Engineer: A loop methionine, with a glutamate two residues along, sits amid the site this nanobody is modelled against. The target is small ubiquitin-related modifier from Brassicaceae.

Target sequence: MVSSSTTISASTASKSRSLTPQRKITLKVKTQQDGREDVYKIGYNAHMKKLMDACCTKRNFEKDTVRFIFGRKELKPRQTPAQLMMEEGDIIDLVTEQGGG

Starting nanobody: ELQLVESGGGLVQAGGSLTVSCAASGRDFIVLREGWSRQAPGKERELVAGIYEGDGIVYADTVKGRFTISRDNAKNTLYLQMNSLKPEDTAMYYCAAYVIESNGRYTYYWGQGTQVTVSG

Structure prediction before any mutation:
């Protein structure tokens, strides 16, 4: 299977498209304790620290009291949505000692 | 647990081609998303190519038209065919997978990387 100059085919019979790495992606942060979801937009190649800091500021959480979980792994501040292959609307679980608002 | 093992890296001249592979081994998992990232010396890791749920394929602008991502479902192996290689493509190449495990949980895994060096 051979793709065009701007799109590449998979080994299966699938559609090909291109994705601009500078675009923003919308992610949800769900607090496990109370189920509250908050929505954040972040650059697809931005560090997750940006989302973590925004969440802690919005929720008035201290950074040392929270853990952000994606795919059963704790997110690291320098990881990006691109590295983690996140999709629009993906859910990040937040575990906190402080509880939710 | 799932293990991802990359192979096929090496030294290649500019303009040349190389295929890197990522074999997934383990019990009772289904791959939902998988892809390749790379990290050059002194640079941050960047996504190179990915296959998302629904078989959507994405590429970084810097590799479009030159790289092809593909997978062999029978071998549980992900490939990256790299053509028209440039010295700027020199990097450690990592595979990653987002899977459903037998317990129904979603888990993210990284490989350990394979080095690609493009001379000239």
């Amino acid at each position: 299977m051979v793709s065009s100059s701007t799109t590449i085919s998979a080994s299966t019979a699938s559609k090909s498209r291109s994705l601009t790495p500078q675009r923003k992606i919308t992610l949800k942060v769900k607090t496990q304790q109370d189920g509250r979801e908050d929505v954040y937009k972040i650059g697809y190649n931005a560090h997750m620290k940006k989302l973590m800091d925004a969440c802690c500021t919005k929720r008035n959480f201290e950074k040392d009291t929270v853990r952000f979980i994606f795919g059963r792994k704790e997110l690291k501040p320098r990881q990006t949505p691109a590295q983690l292959m996140m999709e629009e609307g993906d859910i990040i679980d937040l575990v906190t000692e402080q509880g939710g608002g | 647990e799932l293990q991802l093992v990359e192979s096929g890296g090496g030294l290649v001249q500019a303009g040349g081609s190389l295929t890197v592979s990522c074999a997934a081994s383990g019990r009772d998992f289904i791959v939902l998303r998988e892809g390749w990232s790379r990290q050059a010396p002194g640079k941050e890791r960047e996504l190179v190519a990915g296959i998302y749920e629904g078989d959507g394929i994405v590429y970084a602008d810097t590799v479009k038209g030159r790289f092809t991502i593909s997978r062999d479902n029978a071998k549980n192996t992900l490939y990256l065919q790299m053509n028209s290689l440039k010295p700027e493509d020199t990097a450690m190449y990592y595979c990653a997978a987002y899977v459903i495990e037998s317990n129904g949980r979603y888990t993210y895994y990284w490989g350990q990387g394979t080095q690609v060096t493009v001379s000239g």

Analyst: The structures are predictions, and every change in binding is a computer's assessment of them, with nothing measured. Numbering runs sequentially along each chain, without an antibody scheme. At the start, binder R33 in CDR1 and Y52 in CDR2 meet that methionine and glutamate, target M85 and E87. CDR2 also runs beside target R17 and L19, CDR3 lies against target F70 through K73, and the framework reaches target H47, R78, A82 and Q83. Each variant is made from the best design so far, the incumbent, and compared with it.

Engineer: True or false: compared with the starting design, Y59N changes binding very little.

Analyst: True, as predicted. Binder Y59 in CDR2 only grazes target R17 and L19, so its ring may have little to lose. The asparagine variant has no reliable pose to confirm that. The starting design stays.

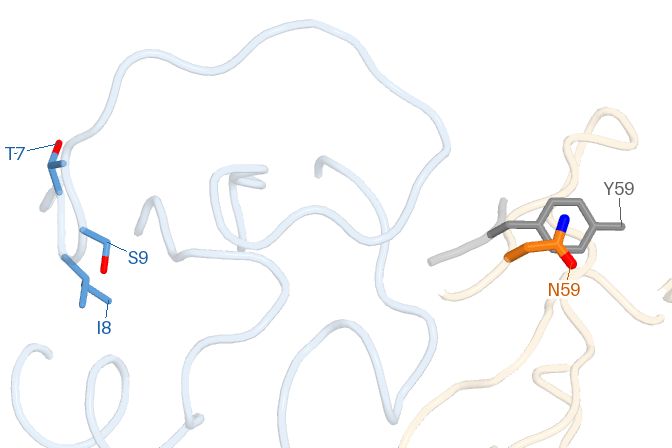
Y59N near target T7, I8 and S9, with the old side chain gray, the new one orange and target residues blue. Here and below, any dashes link polar atoms that lie close in one sampled model; the description keeps to bonds found in a majority of the models.

Engineer: Should I57M go into the affinity-maturation round?

Analyst: It is optional; predicted binding seems unaffected. This CDR2 residue keeps its backbone hydrogen bond to the backbone of target R17 and adds one to K15. The pose shifts, pairing binder Y59 with target R17 and L19, and binder D61 with target S18, while binder Y108 loses its bond to target K73. The rearrangement brings no net benefit, so I57 stays.

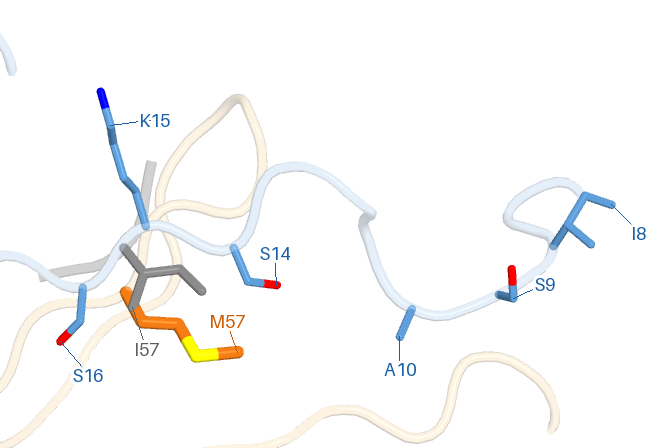
I57M with target I8, S9, A10, S14, K15 and S16.

Engineer: Evaluate how V58D affects this binder compared with the incumbent.

Analyst: It probably underperforms, by the prediction. Binder V58 in CDR2 rests against target L19. The variant cannot be placed with confidence, but a charged carboxylate is plausibly a poor partner for that nonpolar leucine. Valine stays.

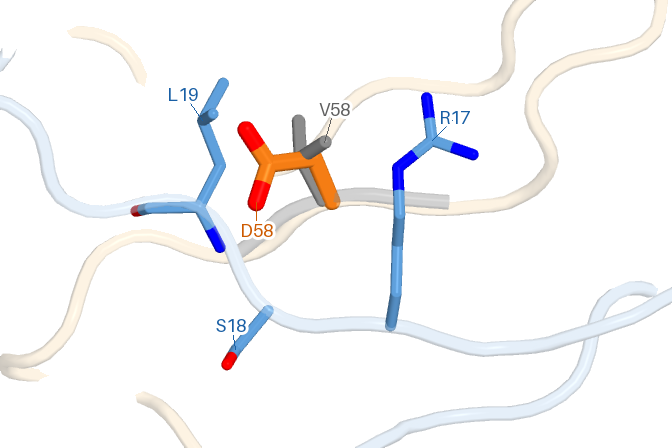
V58D laid onto the incumbent's pose, with target R17, S18 and L19.

Engineer: True or false: G35P makes little difference to binding.

Analyst: False; predicted binding deteriorates. Binder G35 in CDR1 has only a glancing contact with target M85, and the variant's pose is uncertain. Proline restricts the backbone and removes its amide hydrogen, which may disturb the nanobody's own structure. Glycine stays.

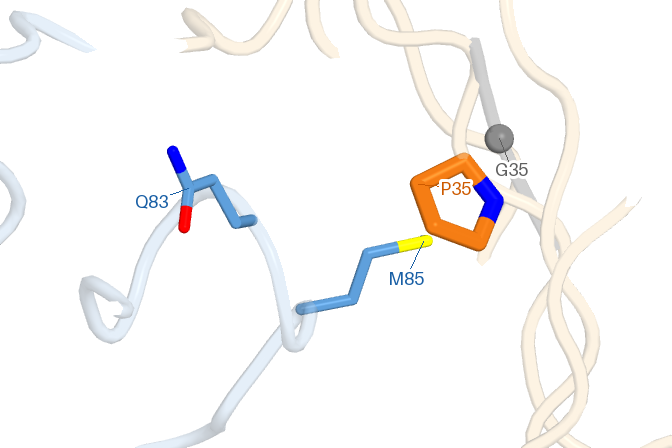
G35P laid onto the incumbent's pose, with target Q83 and M85.

Engineer: Should Y108W go into the maturation round?

Analyst: It is optional; modelled binding seems unchanged. Binder Y108 in CDR3 lies against target F70 and L84, bonds through its backbone to G71 and K73, and hydrogen-bonds to the backbone of Q83. In a shifted pose, tryptophan keeps all but the Q83 bond and also reaches target M85. That may be an even trade, and the incumbent stands.

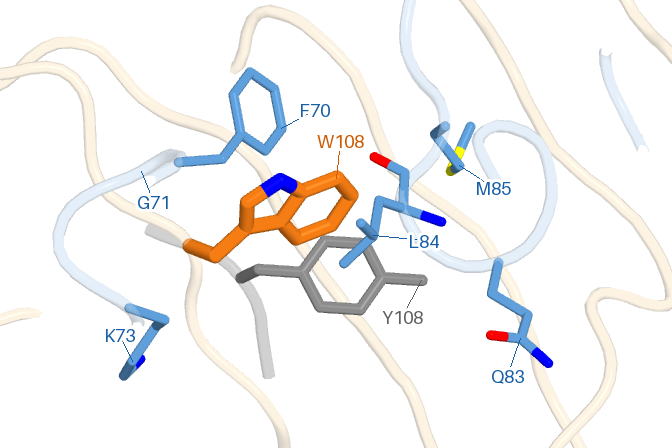
Y108W with target F70, G71, K73, Q83, L84 and M85.

Engineer: Evaluate Y108H against the incumbent.

Analyst: It probably matches it in predicted binding. Histidine retains the contacts with target G71 and L84 but gives up F70, K73 and Q83. The pose moves, and binder D55 settles against target I8. The lost contacts appear dispensable or compensated. The edit is not carried forward.

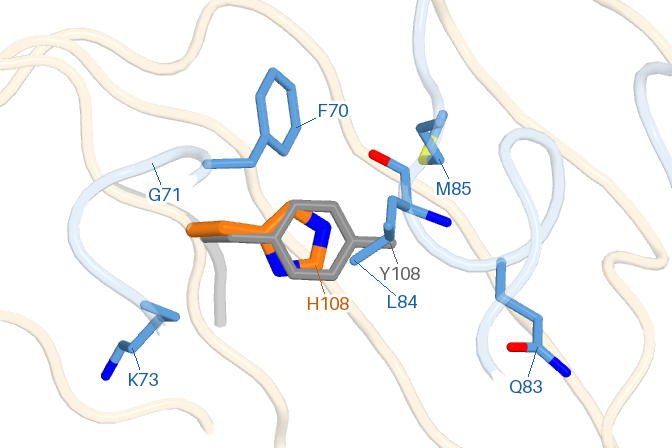
Y108H with target F70, G71, K73, Q83, L84 and M85.

Engineer: True or false: G50L leaves binding much as it is.

Analyst: False; computed binding weakens. Binder G50 in CDR2 just brushes target M85. Leucine might look like a good partner for methionine, but there may be no room for it. Without a dependable pose, crowding remains a guess. G50 stays.

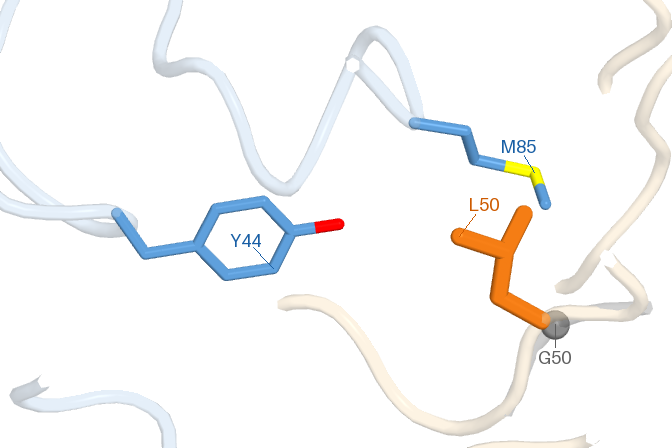
G50L laid onto the incumbent's pose, with target Y44 and M85.

Engineer: Does E34A belong in the maturation round?

Analyst: Yes; it seems to boost predicted binding. This CDR1 position hardly touches target M85 with either side chain. However, the pose shifts: binder Y59 pairs backbone to backbone with target R17 and L19, and binder D61 hydrogen-bonds to target S18. Those bonds also appear with I57M, without a gain, so they may be only part of the reason. Removing a charge near the methionine could help too. E34A joins the incumbent.

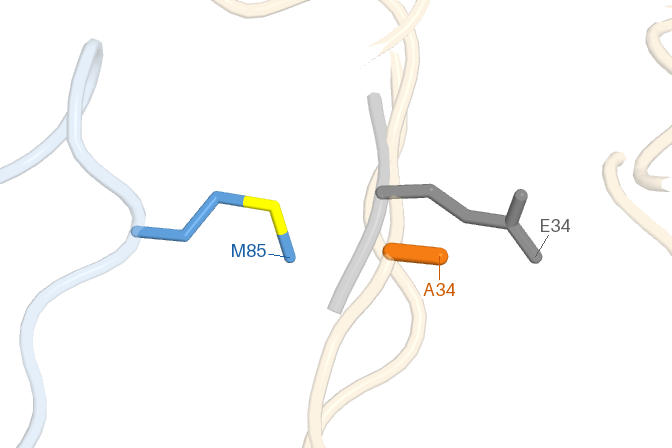
E34A with target M85.

Engineer: Evaluate how Y108F affects this new incumbent.

Analyst: The variant probably outperforms it, according to the prediction. Phenylalanine keeps the backbone bond to target G71 and the packing against L84, while the F70, K73 and Q83 contacts go. Histidine keeps the same contacts without a gain, though before E34A, so contacts alone don't explain this. A nonpolar ring may simply be cheaper to bury beside leucine. Y108F is carried forward with E34A.

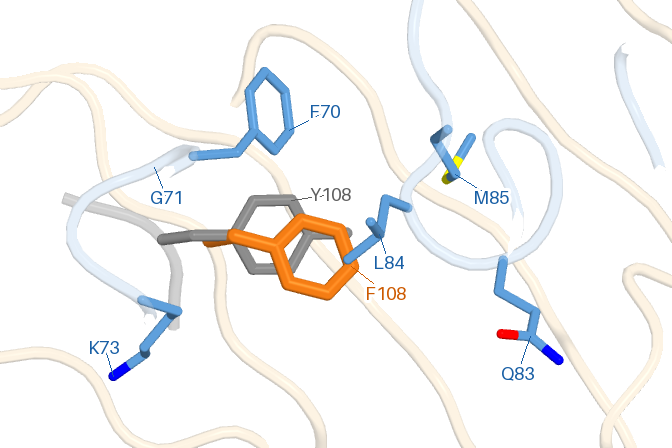
Y108F with target F70, G71, K73, Q83, L84 and M85.

Engineer: True or false: compared with the incumbent, Y106W changes binding very little.

Analyst: False; predicted binding deteriorates sharply. At this CDR3 position, tyrosine and tryptophan both merely skim target G71 and R72, so the contacts don't account for the loss. The bulkier ring might disturb the loop's own shape. Y106 stays.

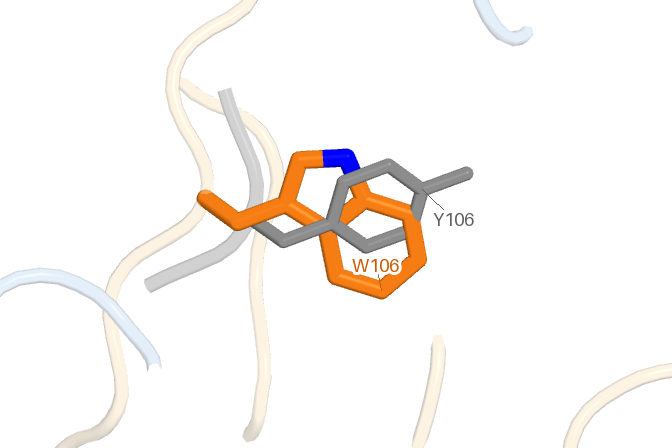
Y106W, with no target residue close enough to be drawn.

Engineer: Should Y52D go into the maturation round?

Analyst: No; it seems to undermine predicted binding severely. Binder Y52 packs against target M85 and E87 and hydrogen-bonds to Y44. Aspartate loses all of that and puts a negative charge near E87. The pose shifts and binder R33 gains packing on target M85, apparently too little to offset the missing ring and the likely repulsion. The edit is dropped.

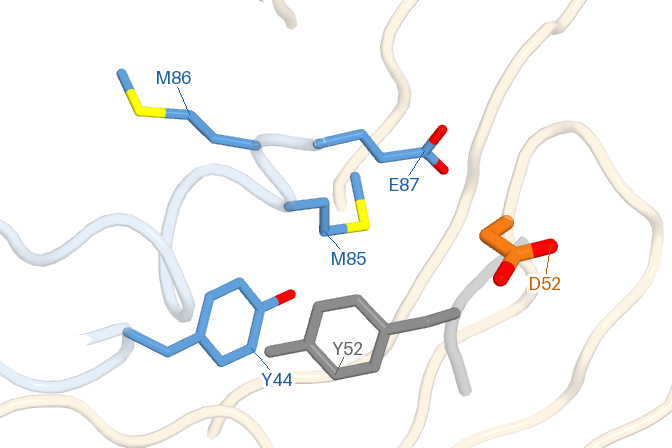
Y52D with target Y44, M85, M86 and E87.

Engineer: Evaluate R33K against the incumbent.

Analyst: It is predicted to underperform by a wide margin. Binder R33 lies against target E87, forms salt bridges with E87 and D90, and hydrogen-bonds to the backbone of M85. Lysine keeps the bridges and that bond, but its packing moves from E87 to M85, and binder E53 loses its backbone bond to target E87. Charge alone seems insufficient; arginine's flat, branched tip may organize this patch better. R33 stays.

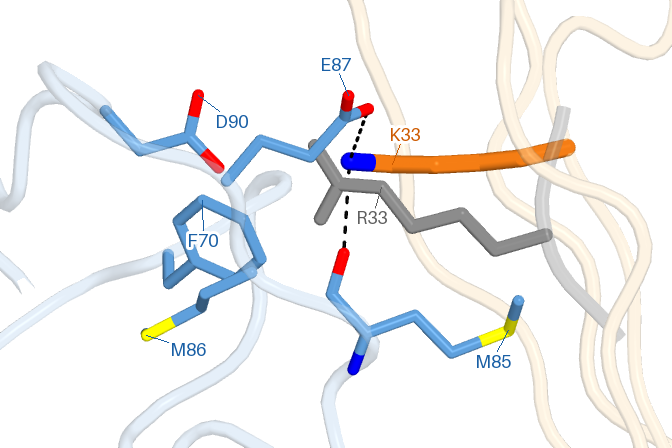
R33K with target F70, M85, M86, E87 and D90.

Engineer: True or false: R33W has little effect on binding.

Analyst: False; modelled binding falls steeply. No trustworthy pose emerges, but a bulky, neutral tryptophan cannot replace arginine's salt bridges to target E87 and D90, which probably contributes. The incumbent stands.

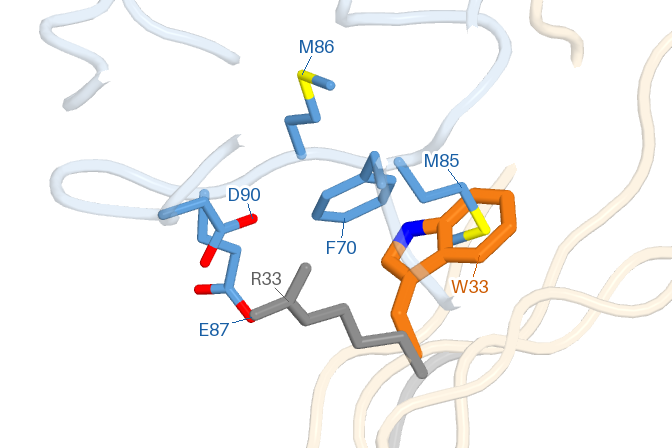
R33W laid onto the incumbent's pose, with target F70, M85, M86, E87 and D90.

Engineer: Should Y52F go into the maturation round?

Analyst: Yes; it seems to strengthen predicted binding. Phenylalanine gives up the hydrogen bond to target Y44 but still lies against M85 and E87. The backbones of binder G54 and D55 now bond to target E87, although D55 also brings its negative charge close. Taken with Y52D, this suggests that the ring is what matters, and that losing the hydroxyl lets CDR2 settle around the glutamate. Y52F joins E34A and Y108F.

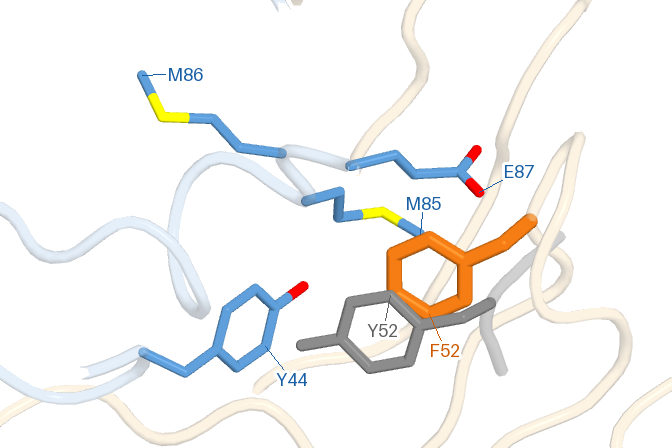
Y52F with target Y44, M85, M86 and E87.

Engineer: Evaluate how I57T compares with that incumbent.

Analyst: It probably underperforms in computed binding. Threonine keeps the backbone pairing with target R17, but binder G54 and D55 lose their bonds to target E87, even as the like-charge approach of D55 is relieved. Since methionine is tolerated on the starting design, a larger nonpolar side chain here may support the CDR2 loop. I57 stays.

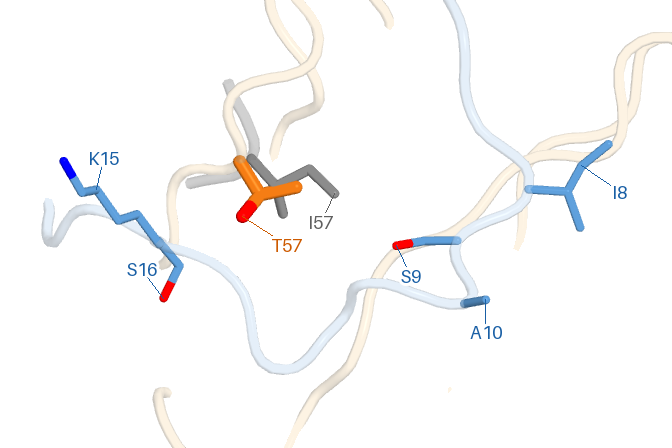
I57T with target I8, S9, A10, K15 and S16.

Engineer: True or false: Y106R changes binding very little.

Analyst: True, in the prediction. Like tyrosine, arginine only brushes target G71 and R72, while binder framework residue L47 gains contact with target M85. Position 106 apparently needs no aromatic ring, and a flexible chain may fit where rigid tryptophan does not. The incumbent keeps Y106.

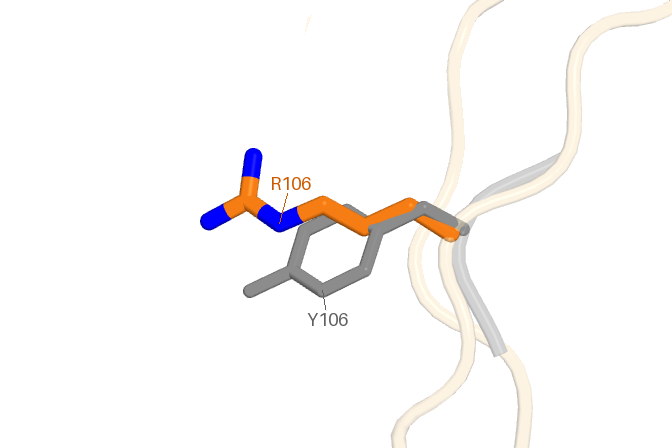
Y106R, with no target residue near enough to be drawn.

Engineer: Does D55E belong in the maturation round?

Analyst: It is optional; predicted binding seems unaffected. Both acids at this CDR2 position form a salt bridge with target R23 and a backbone bond to E87. Glutamate loses the bond to target R17 but avoids the close like charge of E87, and those effects may cancel. D55 stays.

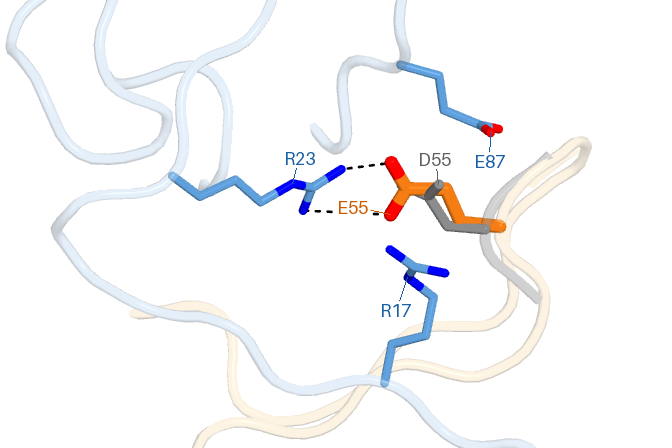
D55E with target R17, R23 and E87.

Engineer: Evaluate R33E against the incumbent.

Analyst: It is expected to underperform badly. The edit reverses the charge that pairs with target E87 and D90. The pose is unresolved, but attraction turning into repulsion is a likely explanation. R33 stays.

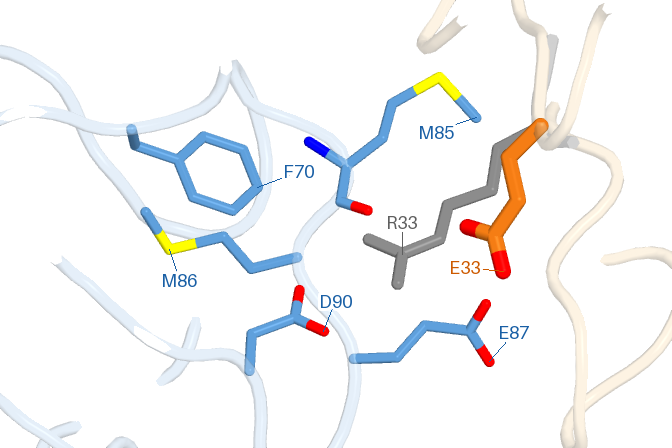
R33E laid onto the incumbent's pose, with target F70, M85, M86, E87 and D90.

Engineer: Which design comes out best overall?

Analyst: E34A/Y52F/Y108F. Its predicted binding is far better than the starting design's, and its interface is modelled with confidence.

Final sequence: ELQLVESGGGLVQAGGSLTVSCAASGRDFIVLRAGWSRQAPGKERELVAGIFEGDGIVYADTVKGRFTISRDNAKNTLYLQMNSLKPEDTAMYYCAAYVIESNGRYTFYWGQGTQVTVSG

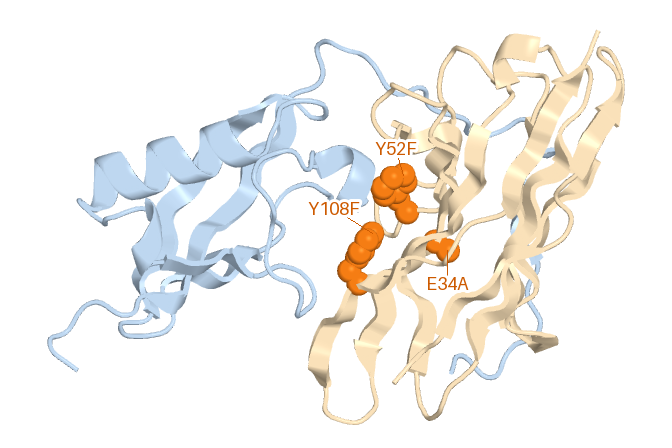
The whole final complex, with the target pale blue, the binder pale orange and the side chains of E34A/Y52F/Y108F as orange spheres.

Engineer: What does this target want from a binder?

Analyst: The predictions favor arginine at binder position 33, bridging target E87 and D90 and bonding to the backbone of M85. They favor phenylalanine at 52, against target M85 and E87, and at 108, against target L84. At both positions the plain ring does better than tyrosine despite giving up hydrogen bonding. Alanine is preferred to glutamate at 34.

The favored CDR2 uses its backbone to hold target E87 and to pair with R17 and L19, apparently helped by nonpolar side chains at binder positions 57 and 58. In the framework, binder E44 pairs with target R78 and binder W110 rests on target Q83, though no edit tests either.

On the binder, the predictions argue against acids at 33, 52 or 58, lysine or tryptophan at 33, threonine at 57 and tryptophan at 106. They also favor glycine over proline at 35 and over leucine at 50, so a position with little target contact is not necessarily free to change.